Engineer: How does an antibody grip a surface where acidic and basic side chains sit among methionines, alanines and exposed backbone? That is the problem at this site on an EthD domain-containing protein from Alcaligenaceae.

The target sequence: MNAMPRHKLVVLTNPVEGREQEFDDWYMNTHMPDVMRVPGFVSGQRFTWAHAQAKPHAQTWRYLTILEIDTDDLQATLDDLMARPGTAAMRMSDALAEQRLAYVFTAATPVFAPDGAGGITLRD

The starting antibody Fv: VH: EVQLVESGGGLVQPDGSLRLSCAVSGYKIKKKKLMNWIRQAPGKGLEWVASVFSPEVISYNPSVKGRITISRDDSKNTFYLQMNSLRAEDTAVYYCARGSLFFSSLSLDVWGQGTLVTVSS VL: DIQLTQSPSSLSASVGDRVTITCRASQSVNYYGYDQLNWYQQKPGKAPKLLIYAASNLQSGVPSRFSGSGSGTDFTLTISSLQPEDFATYYCQQRRYGRYTFGQGTKVEIK

This is the structural model for those sequences.
């Protein structure tokens, strides 16, 4: 359990068609490190659209990134993040498609996990 | 309540230097950090010059390429624009303006009244 | 950089008229799920004043006769009933990757 509230930044992105490798290289080697240098960001992981879905869905987003934020002032952390793109602190790529989404959520519950015996545990 | 007051404008020779100041009252700049300089040549539209959020987070208009430095002093609640190698095209009213990142609007919600910089021929 | 083109460059209208001004962006200004297109009013000899933020939101203290609409690349500022105090130049603005750009302005003259 952390002493400060935890939040998640959920980012949905697409590469520009035909520039997928350039997008992936930039995201892995430049963008994620730059995001991790923003104070309050404590981890991040990239995901791709899964081949199996619970229901049929048109694939709108090829990539998901989930970032963990641990800060005592969420708005200040987000202001810092939002000021950086295009500066030397956070270089952007033209291989990132214009359509993208980013949402921030705050933890509402403890973490649920199976206990191995048909019940659950609750942890921070 | 919230006020931005520019100073330091005046007449300057080509290739000269000038430092503009933007004094902020009504809030502390370390809390709403994004500050901008916008200029307007006589009879012309608005042109963004530079922005500062923190020493590592600064942006410049390419048109002022290497001649202009924006900075901040949180202890004096003041932003600065250092202008070097001035040219006739730098003649303008210079405004400081607070950038709003609140609700992701990216707007300029508070403006000063401007200070005139004239680069004589 | 994203270029913003306003139309018309100038117009004359009578008190009470409905006035529309358009702003076209060279690329989408939808960032983080919001259309990041803002509108300003500038009266002669004065600093600009924020009217509309994020395409359609009225800034506090701005009369309700002002409204904004549009999305993506095409935006409109509307004055529903032009008043004598609305004589001014109007600018649209966006910010992307740390850089602000403005439209070239639209001068509104009352007559």

Analyst: Every structure and binding change here comes from a computational prediction, and none is measured. Numbering runs sequentially along each chain, without an antibody numbering scheme. Each design is compared with the reference, the best one so far.

Engineer: Is the heavy-chain S100Q variant worse at binding than the starting Fv?

Analyst: No, it's predicted to be better, and it becomes the reference. Neither side chain at this CDR-H3 position keeps contact with the target, but heavy-chain F103 now reaches target L9. The effect may be indirect, through the loop's shape.

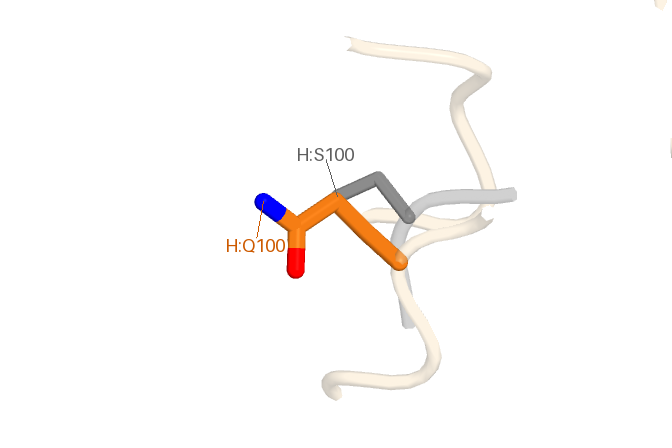
Heavy-chain S100Q, with the old side chain gray and the new one orange; target residues, blue in other close-ups, are too distant to draw. Each close-up shows one of several predicted models, with close polar atoms joined by dashes; the text counts only contacts that most of the models share.

Engineer: Does heavy-chain L101W with light-chain Y32W/Y97W weaken binding?

Analyst: Yes, severely in the prediction, so the reference stays. Heavy-chain W101 keeps the leucine's partners. Light-chain W32, however, trades target R100 and L101 for M82, and light-chain W97 loses the tyrosine's hydrogen bond to target R100. The larger rings may fit poorly, though no single swap can be blamed.

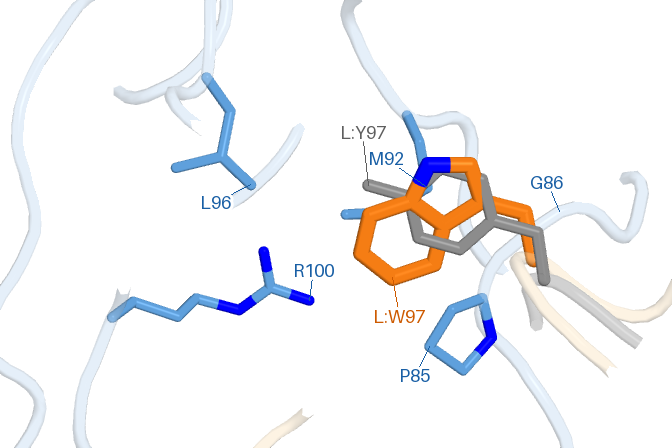
Light-chain Y97W with target P85, M92 and R100.

Engineer: Does heavy-chain F103Y do anything to binding at all?

Analyst: Not really; it's modelled as neutral and isn't kept. The phenylalanine lies against the target's nonpolar L9, M82, A102 and V104, while the more polar tyrosine finds no stable partner. Those contacts seem dispensable.

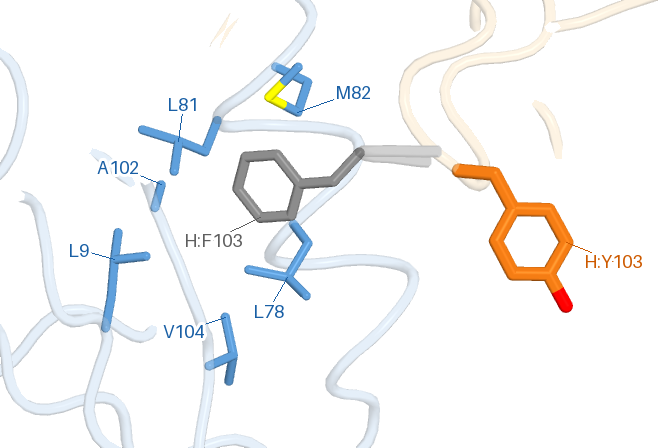
Heavy-chain F103Y with target L9, M82, A102 and V104.

Engineer: Is light-chain R96E likely to strengthen binding?

Analyst: No, it's expected to be neutral, and the arginine stays. The swap removes a positive charge in CDR-L3 close to target R100, but the glutamate forms no salt bridge. Relieving an apparent repulsion need not pay.

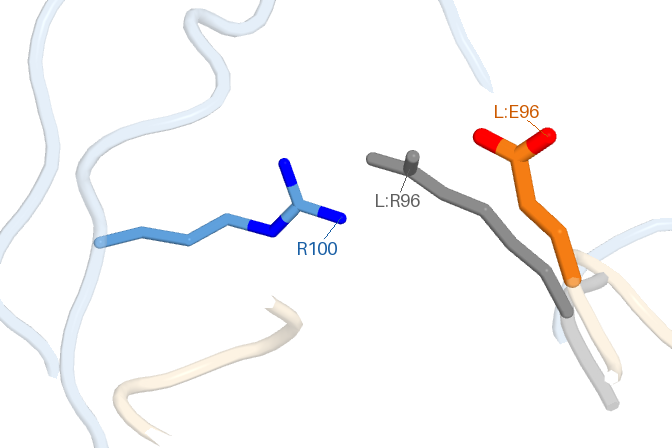
Light-chain R96E with target R100.

Engineer: I only have budget for variants that improve binding. Does heavy-chain F102L/S104G with light-chain G98A qualify?

Analyst: It qualifies; predicted binding goes up, and this becomes the reference. Light-chain A98 keeps the backbone hydrogen bond to target P85 and, with its added methyl, now rests against G86. In CDR-H3, L102 gives up target Q75, and G104 grazes target M82. Elsewhere, heavy-chain K33 gains a salt bridge to target D79, and heavy-chain L106 and light-chain Y31 close on target M82, while heavy-chain F103 leaves target L9 and V104. The interface seems to resettle, and the credit belongs to the set.

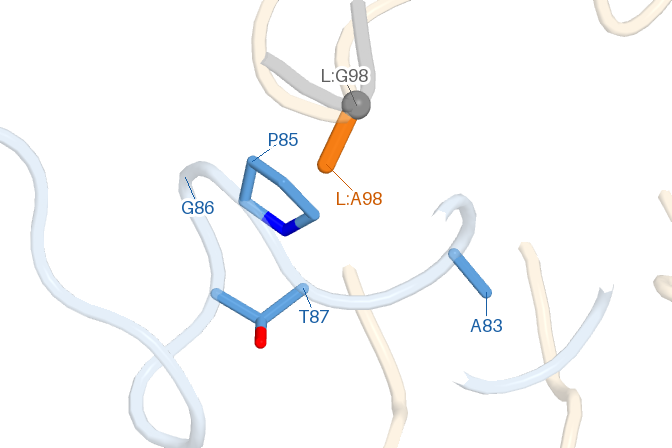
Light-chain G98A with target P85 and G86.

Engineer: Is binding impaired by heavy-chain E56D/V57I/L101R?

Analyst: Yes, predicted binding is badly impaired, so these are dropped. In CDR-H2, D56 loses only glancing contacts and I57 still meets target A83 and R84. Heavy-chain R101 forms a salt bridge with target D79 but loses L78, and two other binder contacts with target M82 disappear. A long, charged side chain may disturb this partly nonpolar spot, though the swaps aren't separated.

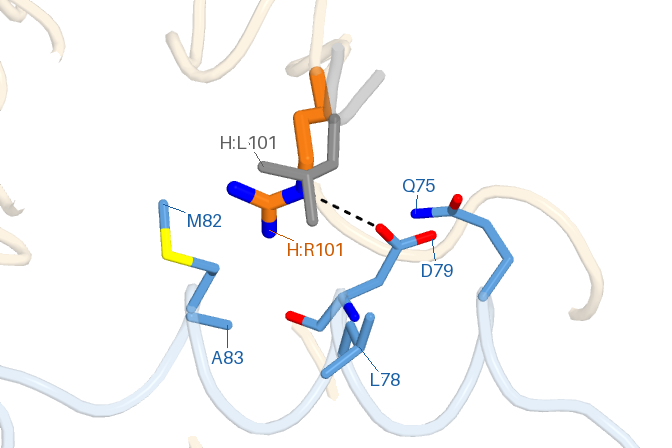
Heavy-chain L101R with target L78, D79 and M82.

Engineer: Is light-chain Y32Q worse at binding than the reference?

Analyst: Yes, it's computed to be worse, and the tyrosine stays. Its CDR-L1 ring spans target V11, R100, L101 and A102, whereas glutamine reaches only A102. That patch appears to favor a broad, flat side chain.

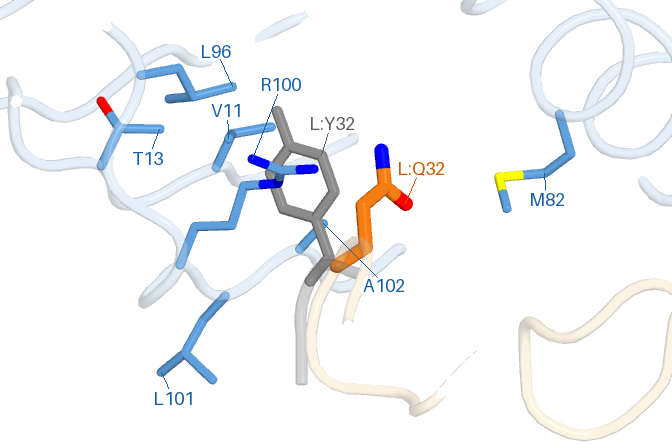
Light-chain Y32Q with target V11, R100, L101 and A102.

Engineer: Does light-chain R95L weaken binding?

Analyst: Yes, the prediction says it does, so the reference holds. This CDR-L3 arginine donates hydrogen bonds to the backbone of target M82 and A83, near the end of a helix. Leucine's side chain has no donor to offer those carbonyls and makes no lasting contact instead, which probably explains the loss.

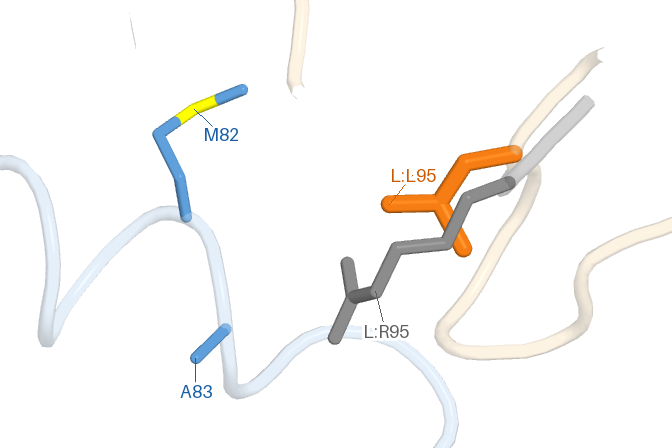
Light-chain R95L with target M82 and A83.

Engineer: Does heavy-chain I29F/K31R with light-chain Y100W do anything to binding?

Analyst: Yes, it strengthens modelled binding, and all three swaps enter the reference. In CDR-H1, R31 forms a salt bridge with target D73 and lies along Q75 and A76, where lysine has no stable hold. Arginine's flat charged group suits both jobs. The other two positions have no steady partner on the target before or after, but could contribute indirectly.

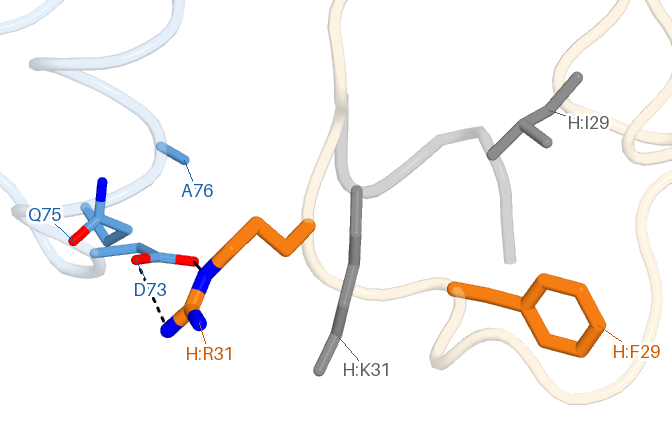
Heavy-chain I29F/K31R with target D73, Q75 and A76.

Engineer: Is heavy-chain K33M/F53S with light-chain S28P likely to strengthen binding?

Analyst: No, it's expected to weaken it, and isn't adopted. Each swap removes something. Uncharged heavy-chain M33 loses the salt bridge to target D79. Heavy-chain S53 only brushes the helix where phenylalanine covers target D79, D80 and A83. Light-chain P28 loses serine's hydrogen bond to target E98. Any of these could matter.

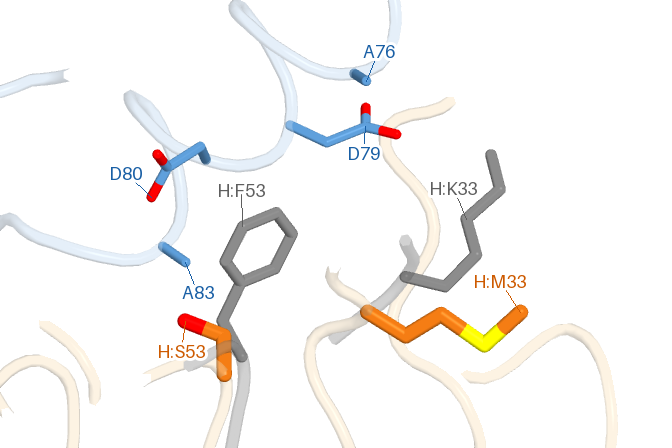
Heavy-chain K33M/F53S with target D79, D80 and A83.

Engineer: Does heavy-chain L34F/E56V with light-chain Y31M earn a place in my budget?

Analyst: It doesn't; computed binding falls sharply. Heavy-chain F34 sits more firmly on target A83 and heavy-chain V56 stays peripheral, but light-chain M31 loses most of the tyrosine's hold on target M82 and P85. Heavy-chain K33, L101 and L106 also lose target D79, L78 and M82, respectively, suggesting that the disturbance spreads along the helix.

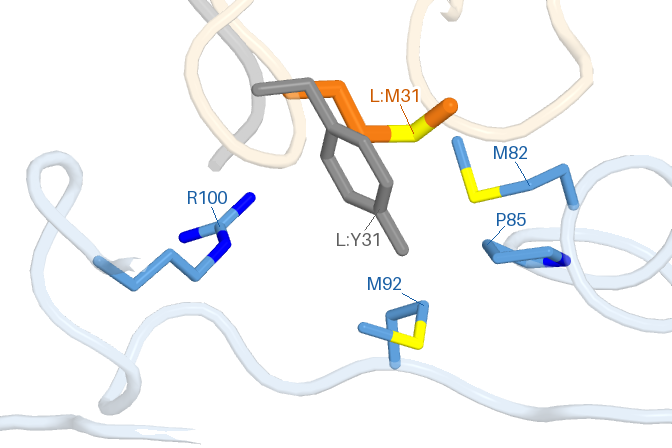
Light-chain Y31M with target M82 and P85.

Engineer: Is binding impaired by light-chain A98R?

Analyst: Yes, it's predicted to be impaired, so alanine stays. Arginine keeps the backbone bond to target P85 and adds a hydrogen bond to G86 and contact with T87. The contacts don't explain this decline.

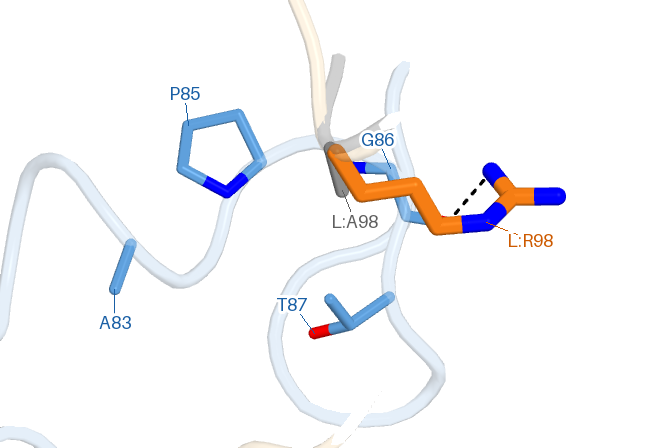
Light-chain A98R with target P85, G86 and T87.

Engineer: Is heavy-chain V57R/L101T with light-chain N30D worse than the reference?

Analyst: Yes, far worse in the prediction, and it's set aside. In the reference, heavy-chain V57 and L101 both rest on the target helix, while light-chain N30 skims target E98. The variant can't be placed reliably on the target, so lost nonpolar packing is only a guess at the cause.

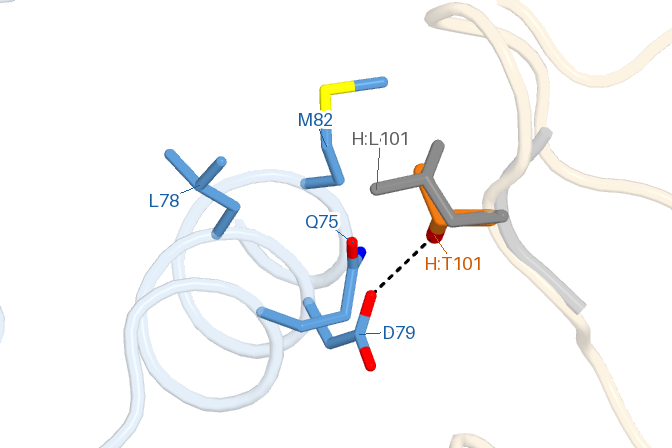
Heavy-chain L101T with target L78, D79 and M82.

Engineer: Does heavy-chain F53V/E56W/I58Y weaken binding?

Analyst: Yes, modelled binding drops steeply, and the reference is unchanged. In CDR-H2, V53 loses target D79 and hardly reaches D80 and A83. Heavy-chain W56 and Y58 still only graze target A89 and T87. Bulk at the rim apparently doesn't replace a ring on the helix.

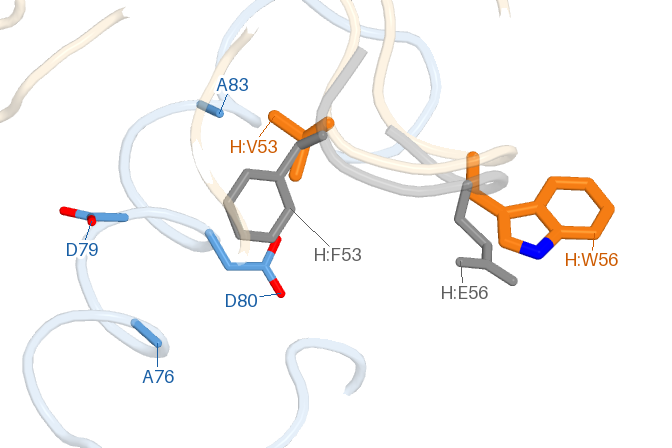
Heavy-chain F53V/E56W with target D79, D80 and A83.

Engineer: Does heavy-chain F53L with light-chain Y32V/G33P change binding at all?

Analyst: Yes, it weakens predicted binding and isn't carried forward. Heavy-chain L53 retains only target D80, light-chain V32 retains only target R100, and light-chain P33 stays as marginal as the glycine. Losing the light-chain tyrosine is a plausible cause, since Y32Q alone also does harm.

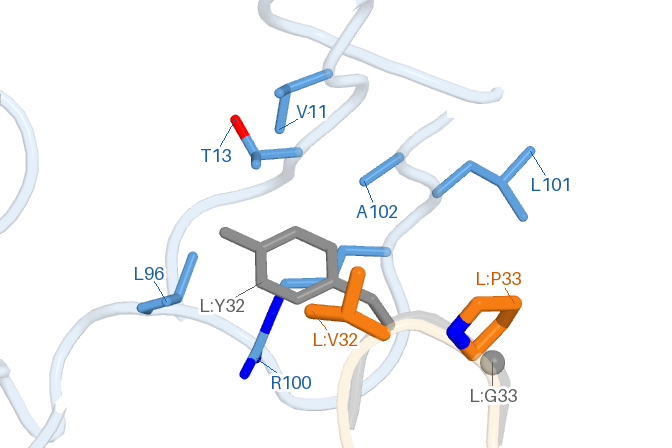
Light-chain Y32V/G33P with target V11, R100, L101 and A102.

Engineer: Is heavy-chain R31K/F53L/L106F likely to strengthen binding?

Analyst: No, it's expected to be about neutral, so the reference stands. Heavy-chain K31 loses the salt bridge to target D73, and heavy-chain L53 loses target A83. Heavy-chain F106, however, extends from target M82 onto D79 and A83. Its ring may offset the losses, or those contacts may matter less than they appear to.

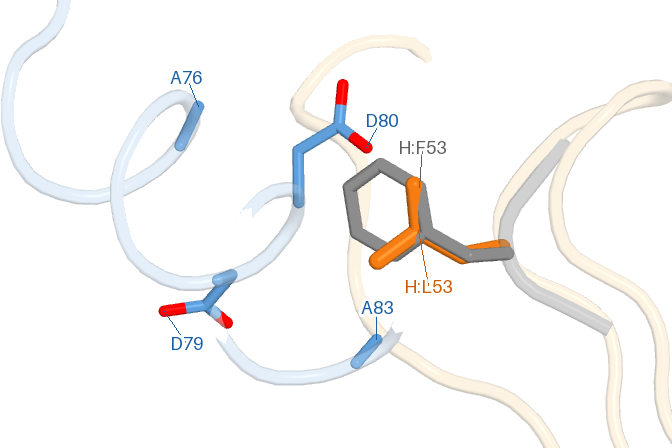
Heavy-chain F53L with target D79, D80 and A83.

Engineer: Which design is best overall?

Analyst: The one carrying heavy-chain I29F/K31R/S100Q/F102L/S104G and light-chain G98A/Y100W. It's predicted to bind far better than the start, with moderate confidence in the modelled interface.

Its sequence: VH: EVQLVESGGGLVQPDGSLRLSCAVSGYKFKRKKLMNWIRQAPGKGLEWVASVFSPEVISYNPSVKGRITISRDDSKNTFYLQMNSLRAEDTAVYYCARGQLLFGSLSLDVWGQGTLVTVSS VL: DIQLTQSPSSLSASVGDRVTITCRASQSVNYYGYDQLNWYQQKPGKAPKLLIYAASNLQSGVPSRFSGSGSGTDFTLTISSLQPEDFATYYCQQRRYARWTFGQGTKVEIK

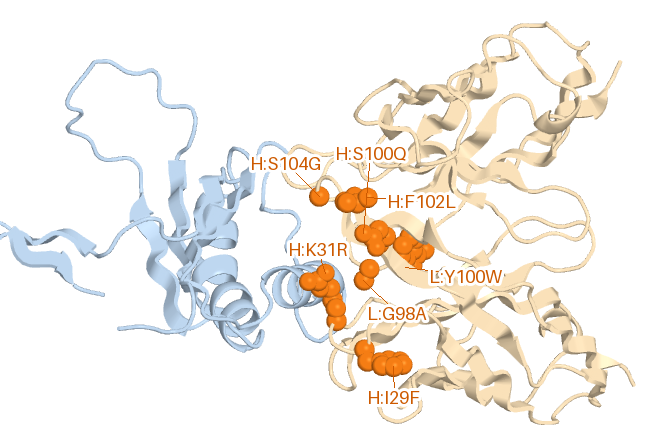
The whole final complex, with the target pale blue, the binder pale orange and side chains that differ from the start as orange spheres.

Engineer: What does this target want from a binder?

Analyst: The predictions favor nonpolar cover over the target helix from L78 to R84, supplied by heavy-chain F53, V57, L101 and L106 and light-chain Y31. Positive heavy-chain R31 and K33 complement target D73 and D79. All of that rests on combined swaps. Single swaps give firmer support to tyrosine at light-chain 32, against the patch around target A102, and arginine at light-chain 95, bonding to the helix backbone. They also favor small alanine over arginine at light-chain 98, beside target P85 and G86.

The predictions disfavor the combinations that put serine or valine at heavy-chain 53, or tryptophan, arginine or threonine at heavy-chain 101. They also argue against adding bulk or a salt bridge at the expense of existing packing and hydrogen bonds.